# Reading a nanobody interface, swap by swap

The target, a metal-binding protein from Enterobacteriaceae: MKTGPLNESELEWLDDILTKYNTDHAILDVAELDGLLTAVLSSPQEIEPEQWLVAVWGGADYVPRWASEKEMTRFMNLAFSTYGRYRRASERIPGAV

The starting binder, a nanobody: EVQLAESGGGLVEPGGSLRLSCAASGRTSSILIMGWGRQAPGKQRELVATIMPAGTSNYVDSVKGRFTISRDNAKNTVYLQMNSLKPEDTAVYYCNALSRKNPYRVESSWGQGTQVTVSS

Predicted structure:
């Protein structure tokens, strides 16, 4: 299904979600998500999905009250698609972070 | 694959209580979030409550303060304690699990549903 880069409308939707559920503790946009996932994949210790998903929002107390299961699932799919793309790129480029 | 089995539905008077249970089996280590949705007659299914493995929980506003989601990690089971039930809570309640399918995808699994009817 989705294994390539997020397209423009997917990125806009993701930015909209980050804005919709934004708090002083959450990441601001897709660029910060990129930085977070790069850091997660650079860690010598395996970071579990619950950990970095909670970090997107700035902590367990700030995880969104999702308006619907479809909204939650789409966010999760786009986040994991981004994560998987970065992981694959990291494996193909020696020394990449 | 994750399979979900709900129980605990029934008929109850307004103001009453029910406790729903959902047992997960299969690839339970891949589960990221568990929760409950409900579908009332003529309406779309809506999320009611979610819980993460560490215990972070969230509720739709219409049930906050009345419903409590909890989990037993050893049994891979989540519960929904429903108090102060109202006729508006009448619906089929479905257990939901969001689990990791592969490095790029999550998948949503739903149980068969359990009927909750709140009526005089």
């Amino acid at each position: 299904m989705k294994t390539g880069p997020l397209n423009e409308s997917e990125l806009e939707w993701l930015d909209d979600i980050l804005t919709k559920y934004n708090t002083d503790h959450a990441i601001l946009d897709v660029a910060e998500l990129d930085g977070l996932l790069t850091a997660v994949l650079s860690s010598p210790q395996e970071i579990e999905p619950e950990q970095w998903l909670v970090a997107v929002w700035g902590g367990a107390d700030y995880v969104p009250r999702w308006a619907s299961e479809k909204e939650m699932t789409r966010f999760m799919n786009l986040a994991f698609s981004t994560y998987g793309r970065y992981r694959r790129a990291s494996e193909r480029i020696p020394g990449a972070v | 694959e994750v399979q979900l089995a709900e129980s605990g539905g029934g008929l109850v008077e307004p103001g009453g209580s029910l406790r729903l249970s959902c047992a997960a089996s299969g690839r339970t280590s891949s589960i990221l979030i568990m929760g409950w949705g409900r579908q009332a007659p003529g309406k779309q299914r809506e999320l009611v409550a979610t819980i993460m493995p560490a215990g972070t929980s969230n509720y739709v506003d219409s049930v906050k303060g009345r419903f409590t989601i909890s989990r037993d990690n050893a049994k891979n089971t989540v519960y929904l304690q429903m108090n102060s039930l109202k006729p508006e809570d009448t619906a089929v309640y479905y257990c939901n699990a969001l689990s990791r399918k592969n490095p790029y995808r999550v998948e949503s699994s739903w149980g068969q549903g359990t009927q909750v009817t709140v009526s005089s």

The nanobody's CDR3 loop lies along a helical stretch of the target that includes Glu69, Met72, Met76, Phe80 and Gly84. CDR2 meets the target's Glu50 and Ala60, while CDR1 and the framework add contacts nearby. Numbering is sequential along each chain, with no antibody scheme. Swapped residues are always the nanobody's, and the residues they touch are the target's.

Every structure and binding effect here is a computational prediction, not a measurement.

## CDR3 along the helical surface

Leu98 packs against the target's Met72, Thr73 and Met76, and Ser108 hydrogen-bonds to Glu69. How would you characterise binding after Leu98Tyr and Ser108Lys together?

Prediction: Greatly impaired. The variant cannot be placed on the target with confidence. Tyrosine may be too bulky here, but either swap could be responsible.

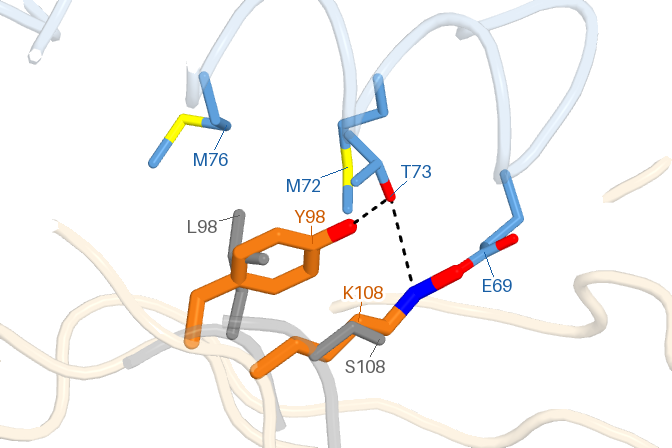
Leu98Tyr and Ser108Lys near the target's Glu69, Met72, Thr73 and Met76, with old side chains gray, new ones orange and target residues blue. Throughout, dashed lines are the polar contacts of just the one model drawn; a bond that most other predictions lack is treated as absent in the text.

Ser108Ala removes the hydroxyl that bonds to the target's Glu69. Is this variant an improvement over the best design so far, still the starting one?

Prediction: No, it is on par. Alanine only grazes Glu69, so the hydrogen bond seems dispensable, perhaps because water can satisfy the glutamate equally well. Ser108 stays.

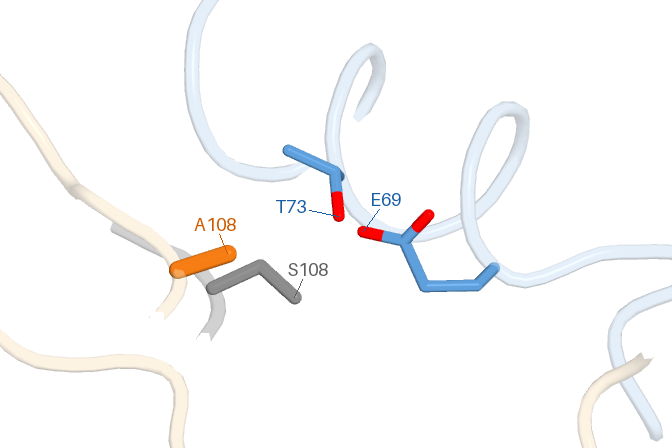
Ser108Ala beside the target's Glu69 and Thr73.

Arg105 makes only glancing contact with the target's Lys2 and Asn77. Does Arg105Trp strengthen or weaken the complex?

Prediction: It does neither. Tryptophan rests against both residues, but covering these polar side chains apparently earns little. The swap is set aside.

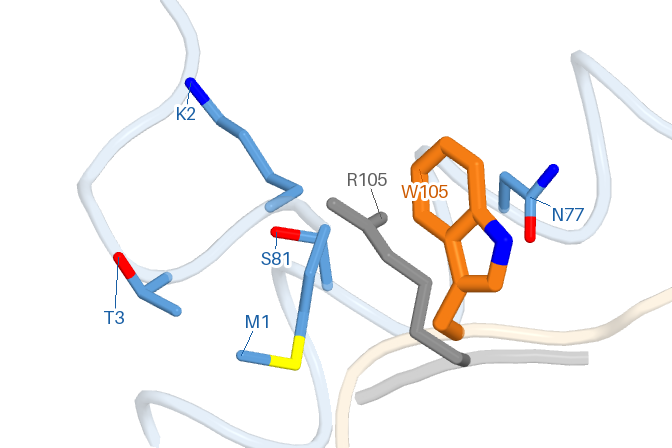
Arg105Trp with the target's Lys2, Asn77 and Ser81.

## Around Glu50 and Gly84

In CDR2, Pro53 just brushes the target's Glu50. Suppose you need a binder at least as good as the best design so far. Does Pro53Leu clear that bar?

Prediction: Yes, it matches it. Unlike proline, leucine has a backbone NH to donate, and its backbone now hydrogen-bonds to Glu50. The nanobody's Leu32 loses contact with Met76, possibly offsetting the gain. A tie is not carried forward.

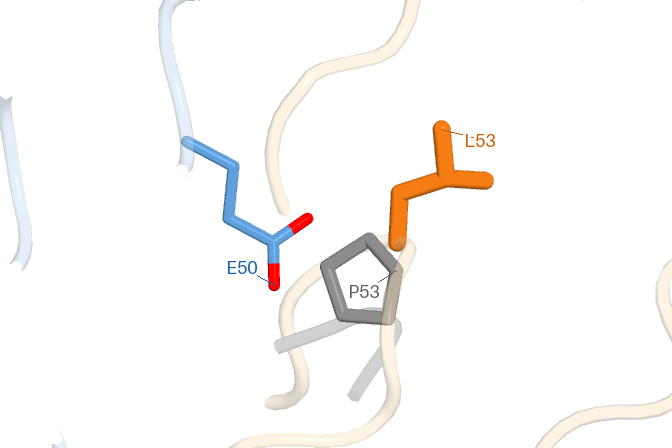
Pro53Leu next to the target's Glu50.

Tyr104, in CDR3, packs against the target's Gly84 and forms a backbone-to-backbone hydrogen bond with Ser81. What does Tyr104Thr do to binding?

Prediction: It leaves it about unchanged. Threonine keeps the Gly84 contact but loses the Ser81 bond. The nanobody's Ile33 and Thr50 gain contacts with Met76 and Met72 respectively, which may compensate. Tyr104 stays.

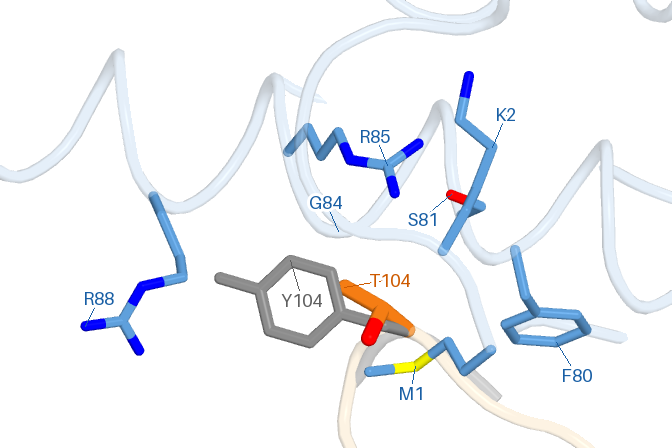
Tyr104Thr near the target's Ser81, Gly84 and Arg88.

Its neighbour Pro103 sits at the edge of contact with the target's Phe80 and Gly84. Does Pro103Val improve on the best design so far?

Prediction: Yes, an improvement, and Val103 is carried forward. Valine also reaches Arg87 and Arg88, but all its contacts are faint and hardly explain the gain. Removing proline's ring may let the loop settle better against the helix.

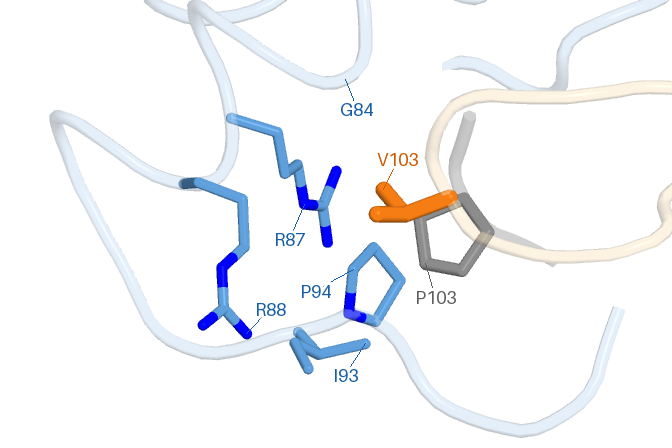
Pro103Val with the target's Gly84, Arg87 and Arg88.

In this updated design, Pro53 rests against the target's Glu50. Is the complex stronger or weaker with Pro53Arg?

Prediction: Stronger, and Arg53 is kept. Its backbone hydrogen-bonds to Glu50, but leucine made that bond without benefit. Positive charge near the glutamate may be the difference, although no salt bridge appears. The nanobody's Lys64 is also no longer close to the like-charged Arg65 of the target.

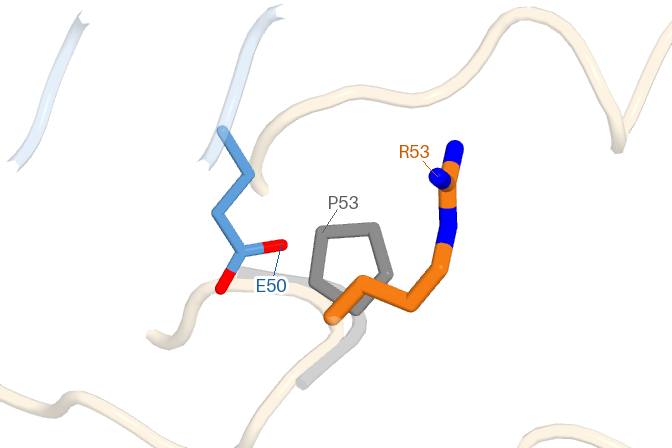
Pro53Arg next to the target's Glu50.

Ala54 bonds to the target's Glu50 through its backbone, and Leu98 lies against Met72, Thr73 and Met76. Does a variant with Ala54Ser and Leu98Ile at least equal the best design so far?

Prediction: Yes, and it surpasses it, so both swaps are kept. Serine retains the backbone bond and adds a side-chain hydrogen bond to Glu50. Isoleucine leaves Thr73 but holds both methionines, whose flexible, nonpolar side chains suit aliphatic partners. Around it, the nanobody's Leu32 and Ile33 gain contact with Met76 and Thr50 with Met72, while Ile33 leaves Met72 and Thr56 leaves Val63. Either swap, or both, could account for the gain.

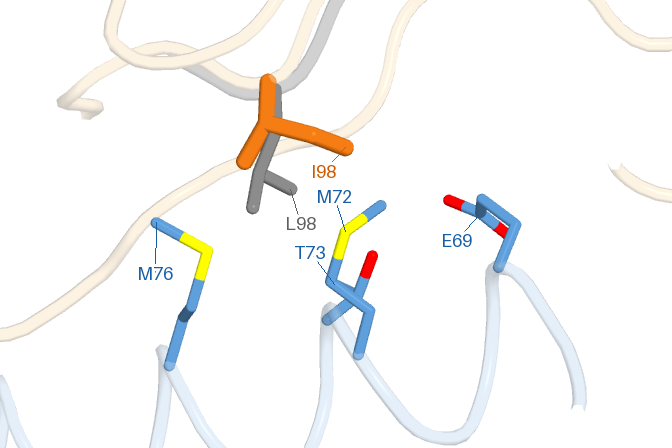
Leu98Ile among the target's Glu69, Met72, Thr73 and Met76.

## The CDR2 flank and the length of CDR3

Met52 packs against the target's Glu50 and Val54. Asn58 hydrogen-bonds to the backbone of Pro64 and leans on Arg65. How would you describe binding with Met52Ile and Asn58Glu?

Prediction: Severely impaired, with no reliable placement of the nanobody. Glutamate might look suited to Arg65, but it cannot donate a hydrogen bond as asparagine does, and branched isoleucine may not fit where methionine bends. The two effects cannot be separated, and neither swap is kept.

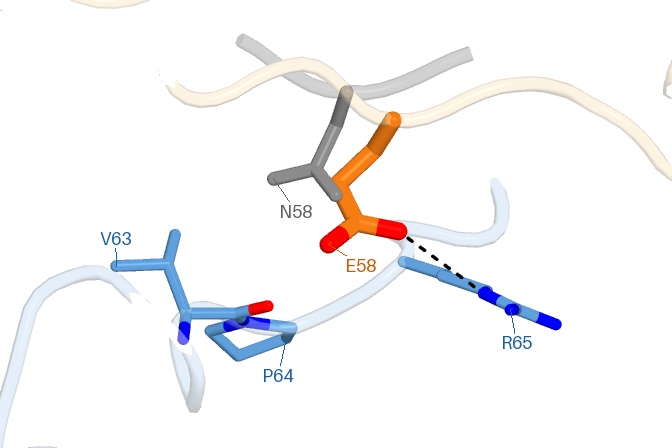
Asn58Glu beside the target's Val63, Pro64 and Arg65.

Tyr104 now touches the target's Met1, Thr3, Gly84 and Arg88, besides its backbone bond to Ser81. Is Tyr104Asp a step up from the best design so far?

Prediction: No, it is level. Aspartate keeps the Ser81 bond and trades the ring's packing for a salt bridge with Arg88. The exchange appears even, and tyrosine stays.

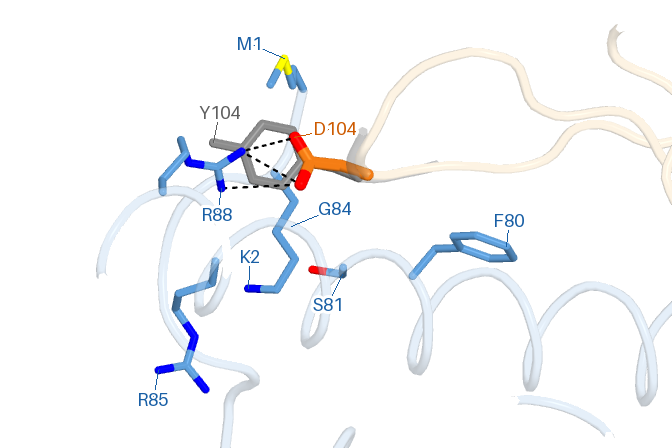
Tyr104Asp near the target's Ser81, Gly84 and Arg88.

Val103 by now packs against the target's Tyr83 and Gly84. Does Val103Pro, which restores the original residue, strengthen or weaken the complex?

Prediction: It weakens it greatly. Proline only skims Phe80 and Gly84, and the nanobody's Tyr104 loses contact with Arg88. This supports the idea that proline holds the loop in a less suitable shape. Val103 stays.

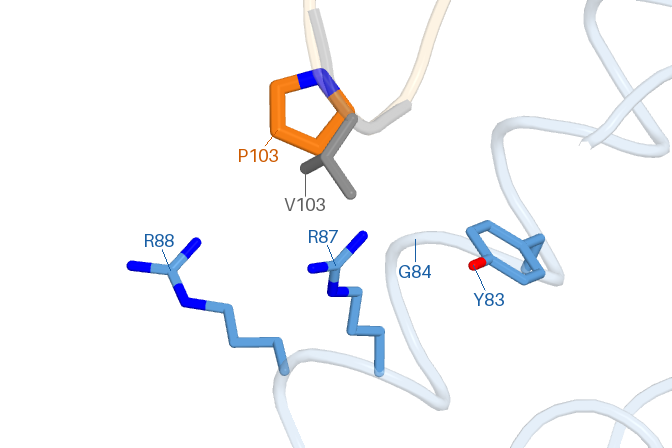
Val103Pro with the target's Tyr83, Gly84, Arg87 and Arg88.

Asn96 lightly touches the target's Glu69 and Met72, while Ile98 packs against Met72 and Met76. Does the Asn96Glu and Ile98Val variant meet the bar set by the best design so far?

Prediction: No, it falls far short. The new glutamate presses against Glu69, bringing negative charges together, and the shorter valine loses Met72. The nanobody's Asn58 also loses its bond to Pro64, and Tyr104 its contact with Met1. Repulsion and poorer packing are both plausible causes.

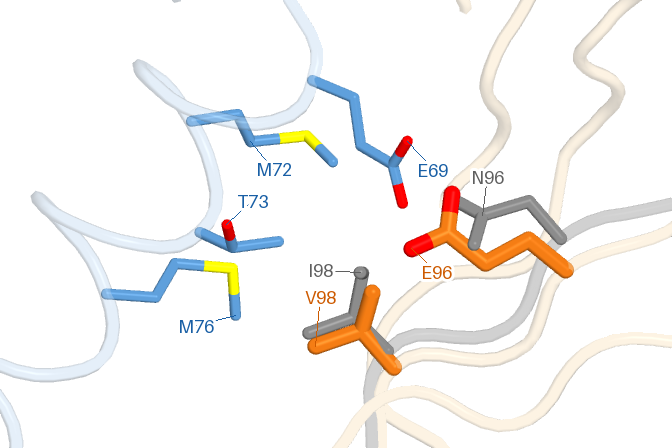
Asn96Glu and Ile98Val facing the target's Glu69, Met72 and Met76.

Asn58 still bonds to the target's Pro64 backbone and touches Arg65, and Tyr104 still spans Met1, Thr3, Ser81, Gly84 and Arg88. What is the binding outcome of Asn58His with Tyr104Arg?

Prediction: Binding is heavily impaired, and the pair is dropped. Histidine bonds to the Ala60 backbone and packs against Val63 instead. Arginine keeps only Ser81 and Gly84, and the nanobody's Thr56 and Val103 lose Ala60 and Tyr83 respectively. A displaced CDR2 could be the cause, as could positive charge beside the target's Arg85 and Arg88.

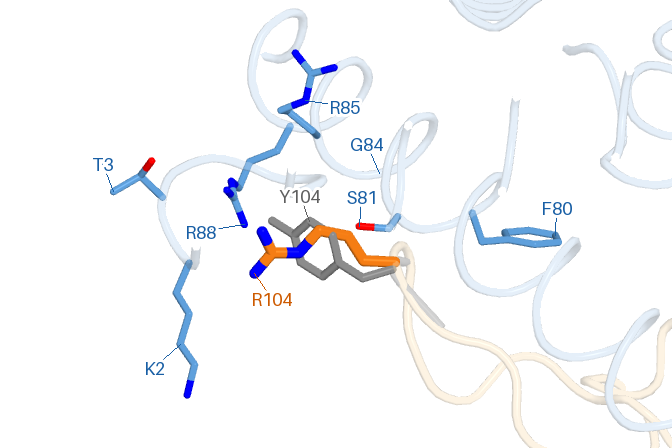
Tyr104Arg near the target's Ser81, Gly84, Arg85 and Arg88.

Val103Ile and Tyr104Trp enlarge the valine that lies against the target's Tyr83 and Gly84, and the ring that reaches from Met1 to Arg88. Is this variant better than the best design so far?

Prediction: No, it is a step backward. Isoleucine keeps Gly84 but loses Tyr83. Tryptophan retains the Ser81 bond and gains Arg85 while giving up Met1. The added bulk may shift the loop, though neither swap can be singled out.

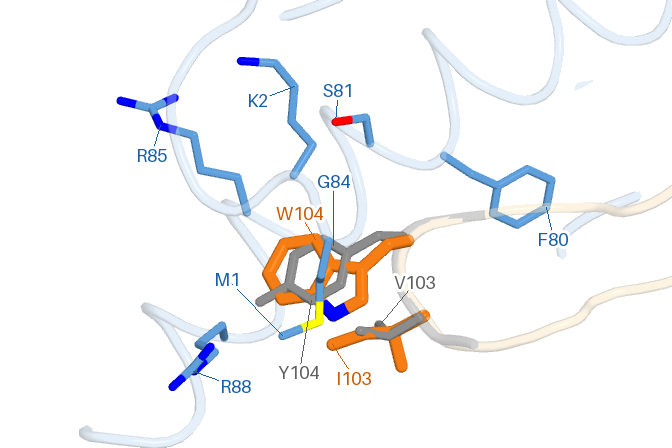
Val103Ile and Tyr104Trp with the target's Ser81, Gly84, Arg85 and Arg88.

## The rim of the site

Arg105 now grazes the target's Lys2, Asn77, Phe80 and Ser81. Does Arg105Tyr tighten or loosen the complex?

Prediction: It loosens it, so Arg105 stays. Tyrosine packs against Met1, while the nanobody's Tyr104 loses that contact, suggesting that the rings compete. Tryptophan was neutral here in an earlier design, so aromatic character alone does not explain the loss.

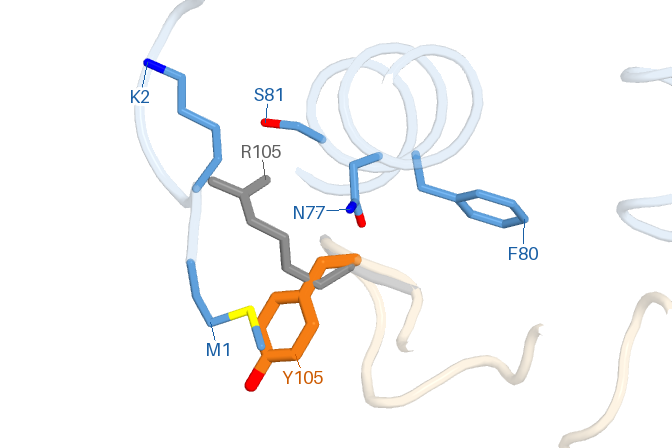
Arg105Tyr near the target's Met1, Lys2 and Asn77.

Thr56, in CDR2, packs against Ala60 in a target loop. Is Thr56Ile at least as good as the best design so far?

Prediction: Yes, and better, so Ile56 is carried forward. It touches Val63 as well as Ala60, and the nanobody's Ile33 regains Met72. Isoleucine keeps threonine's branched shape but is longer and has no hydroxyl, which probably suits these nonpolar partners.

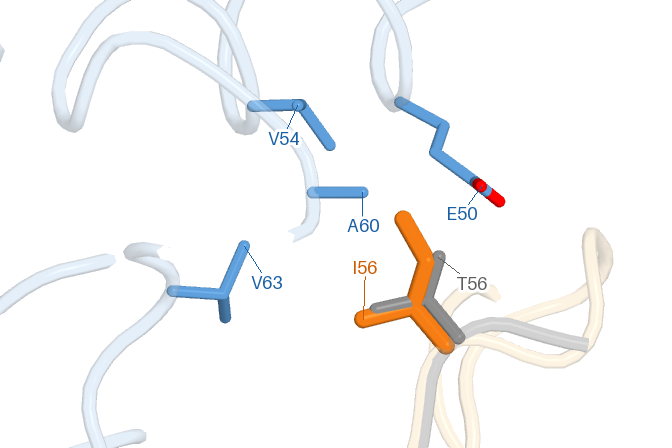
Thr56Ile with the target's Val54, Ala60 and Val63.

Tyr104Phe removes the hydroxyl from the residue that packs against the target's Met1, Thr3, Gly84 and Arg88 and bonds to Ser81. How would you characterise the effect on binding?

Prediction: Essentially unchanged. Phenylalanine keeps the backbone bond and lies against Gly84, Arg85 and Arg88, leaving Met1 and Thr3, while the nanobody's Val103 loses a contact with Arg87. The hydroxyl seems to matter little, and the swap is not adopted.

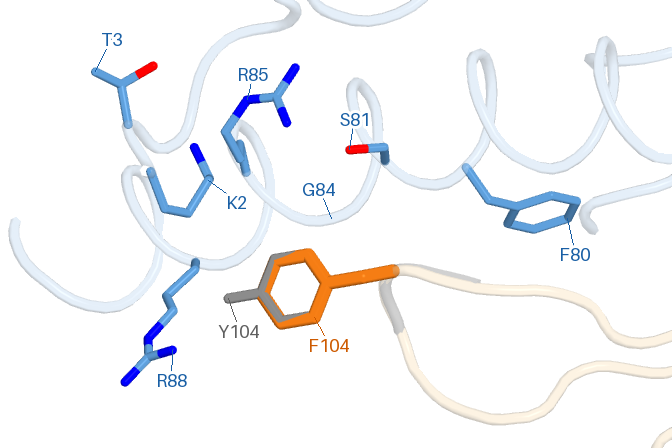
Tyr104Phe near the target's Ser81, Gly84, Arg85 and Arg88.

## What this target wants

The best design overall carries Pro53Arg, Ala54Ser, Thr56Ile, Leu98Ile and Pro103Val. It is predicted to bind far better than the starting nanobody, with a confidently modelled interface.

Its sequence: EVQLAESGGGLVEPGGSLRLSCAASGRTSSILIMGWGRQAPGKQRELVATIMRSGISNYVDSVKGRFTISRDNAKNTVYLQMNSLKPEDTAVYYCNAISRKNVYRVESSWGQGTQVTVSS

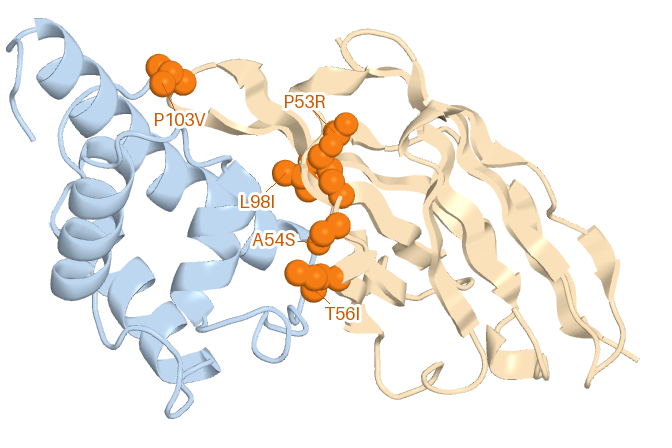
The whole final complex, with the target pale blue, the nanobody pale orange and the side chains that differ from the start as orange spheres.

The predictions favor nonpolar cover for the target's Met72, Met76 and Phe80, supplied chiefly by the nanobody's Leu32, Ile33, Ile98 and Val106. Leucine or isoleucine suits position 98. Valine is favored over proline at 103, against the target's Tyr83 and Gly84.

In CDR2, they favor arginine at 53 and, tentatively, serine at 54, both hydrogen-bonding to the target's Glu50. Position 56 does better with nonpolar isoleucine against Ala60 and Val63. The nanobody's Met52 and Asn58 are safest left alone, though neither was changed by itself.

The nanobody's position 104 tolerates threonine, aspartate or phenylalanine, and 108 tolerates alanine, all without predicted gain. The predictions disfavor proline at 103 and tyrosine at 105. On weaker evidence from paired swaps, they also caution against tyrosine or valine at 98, lysine at 108, extra bulk at 103 and 104, and like charges facing the target's Glu69 or Arg88.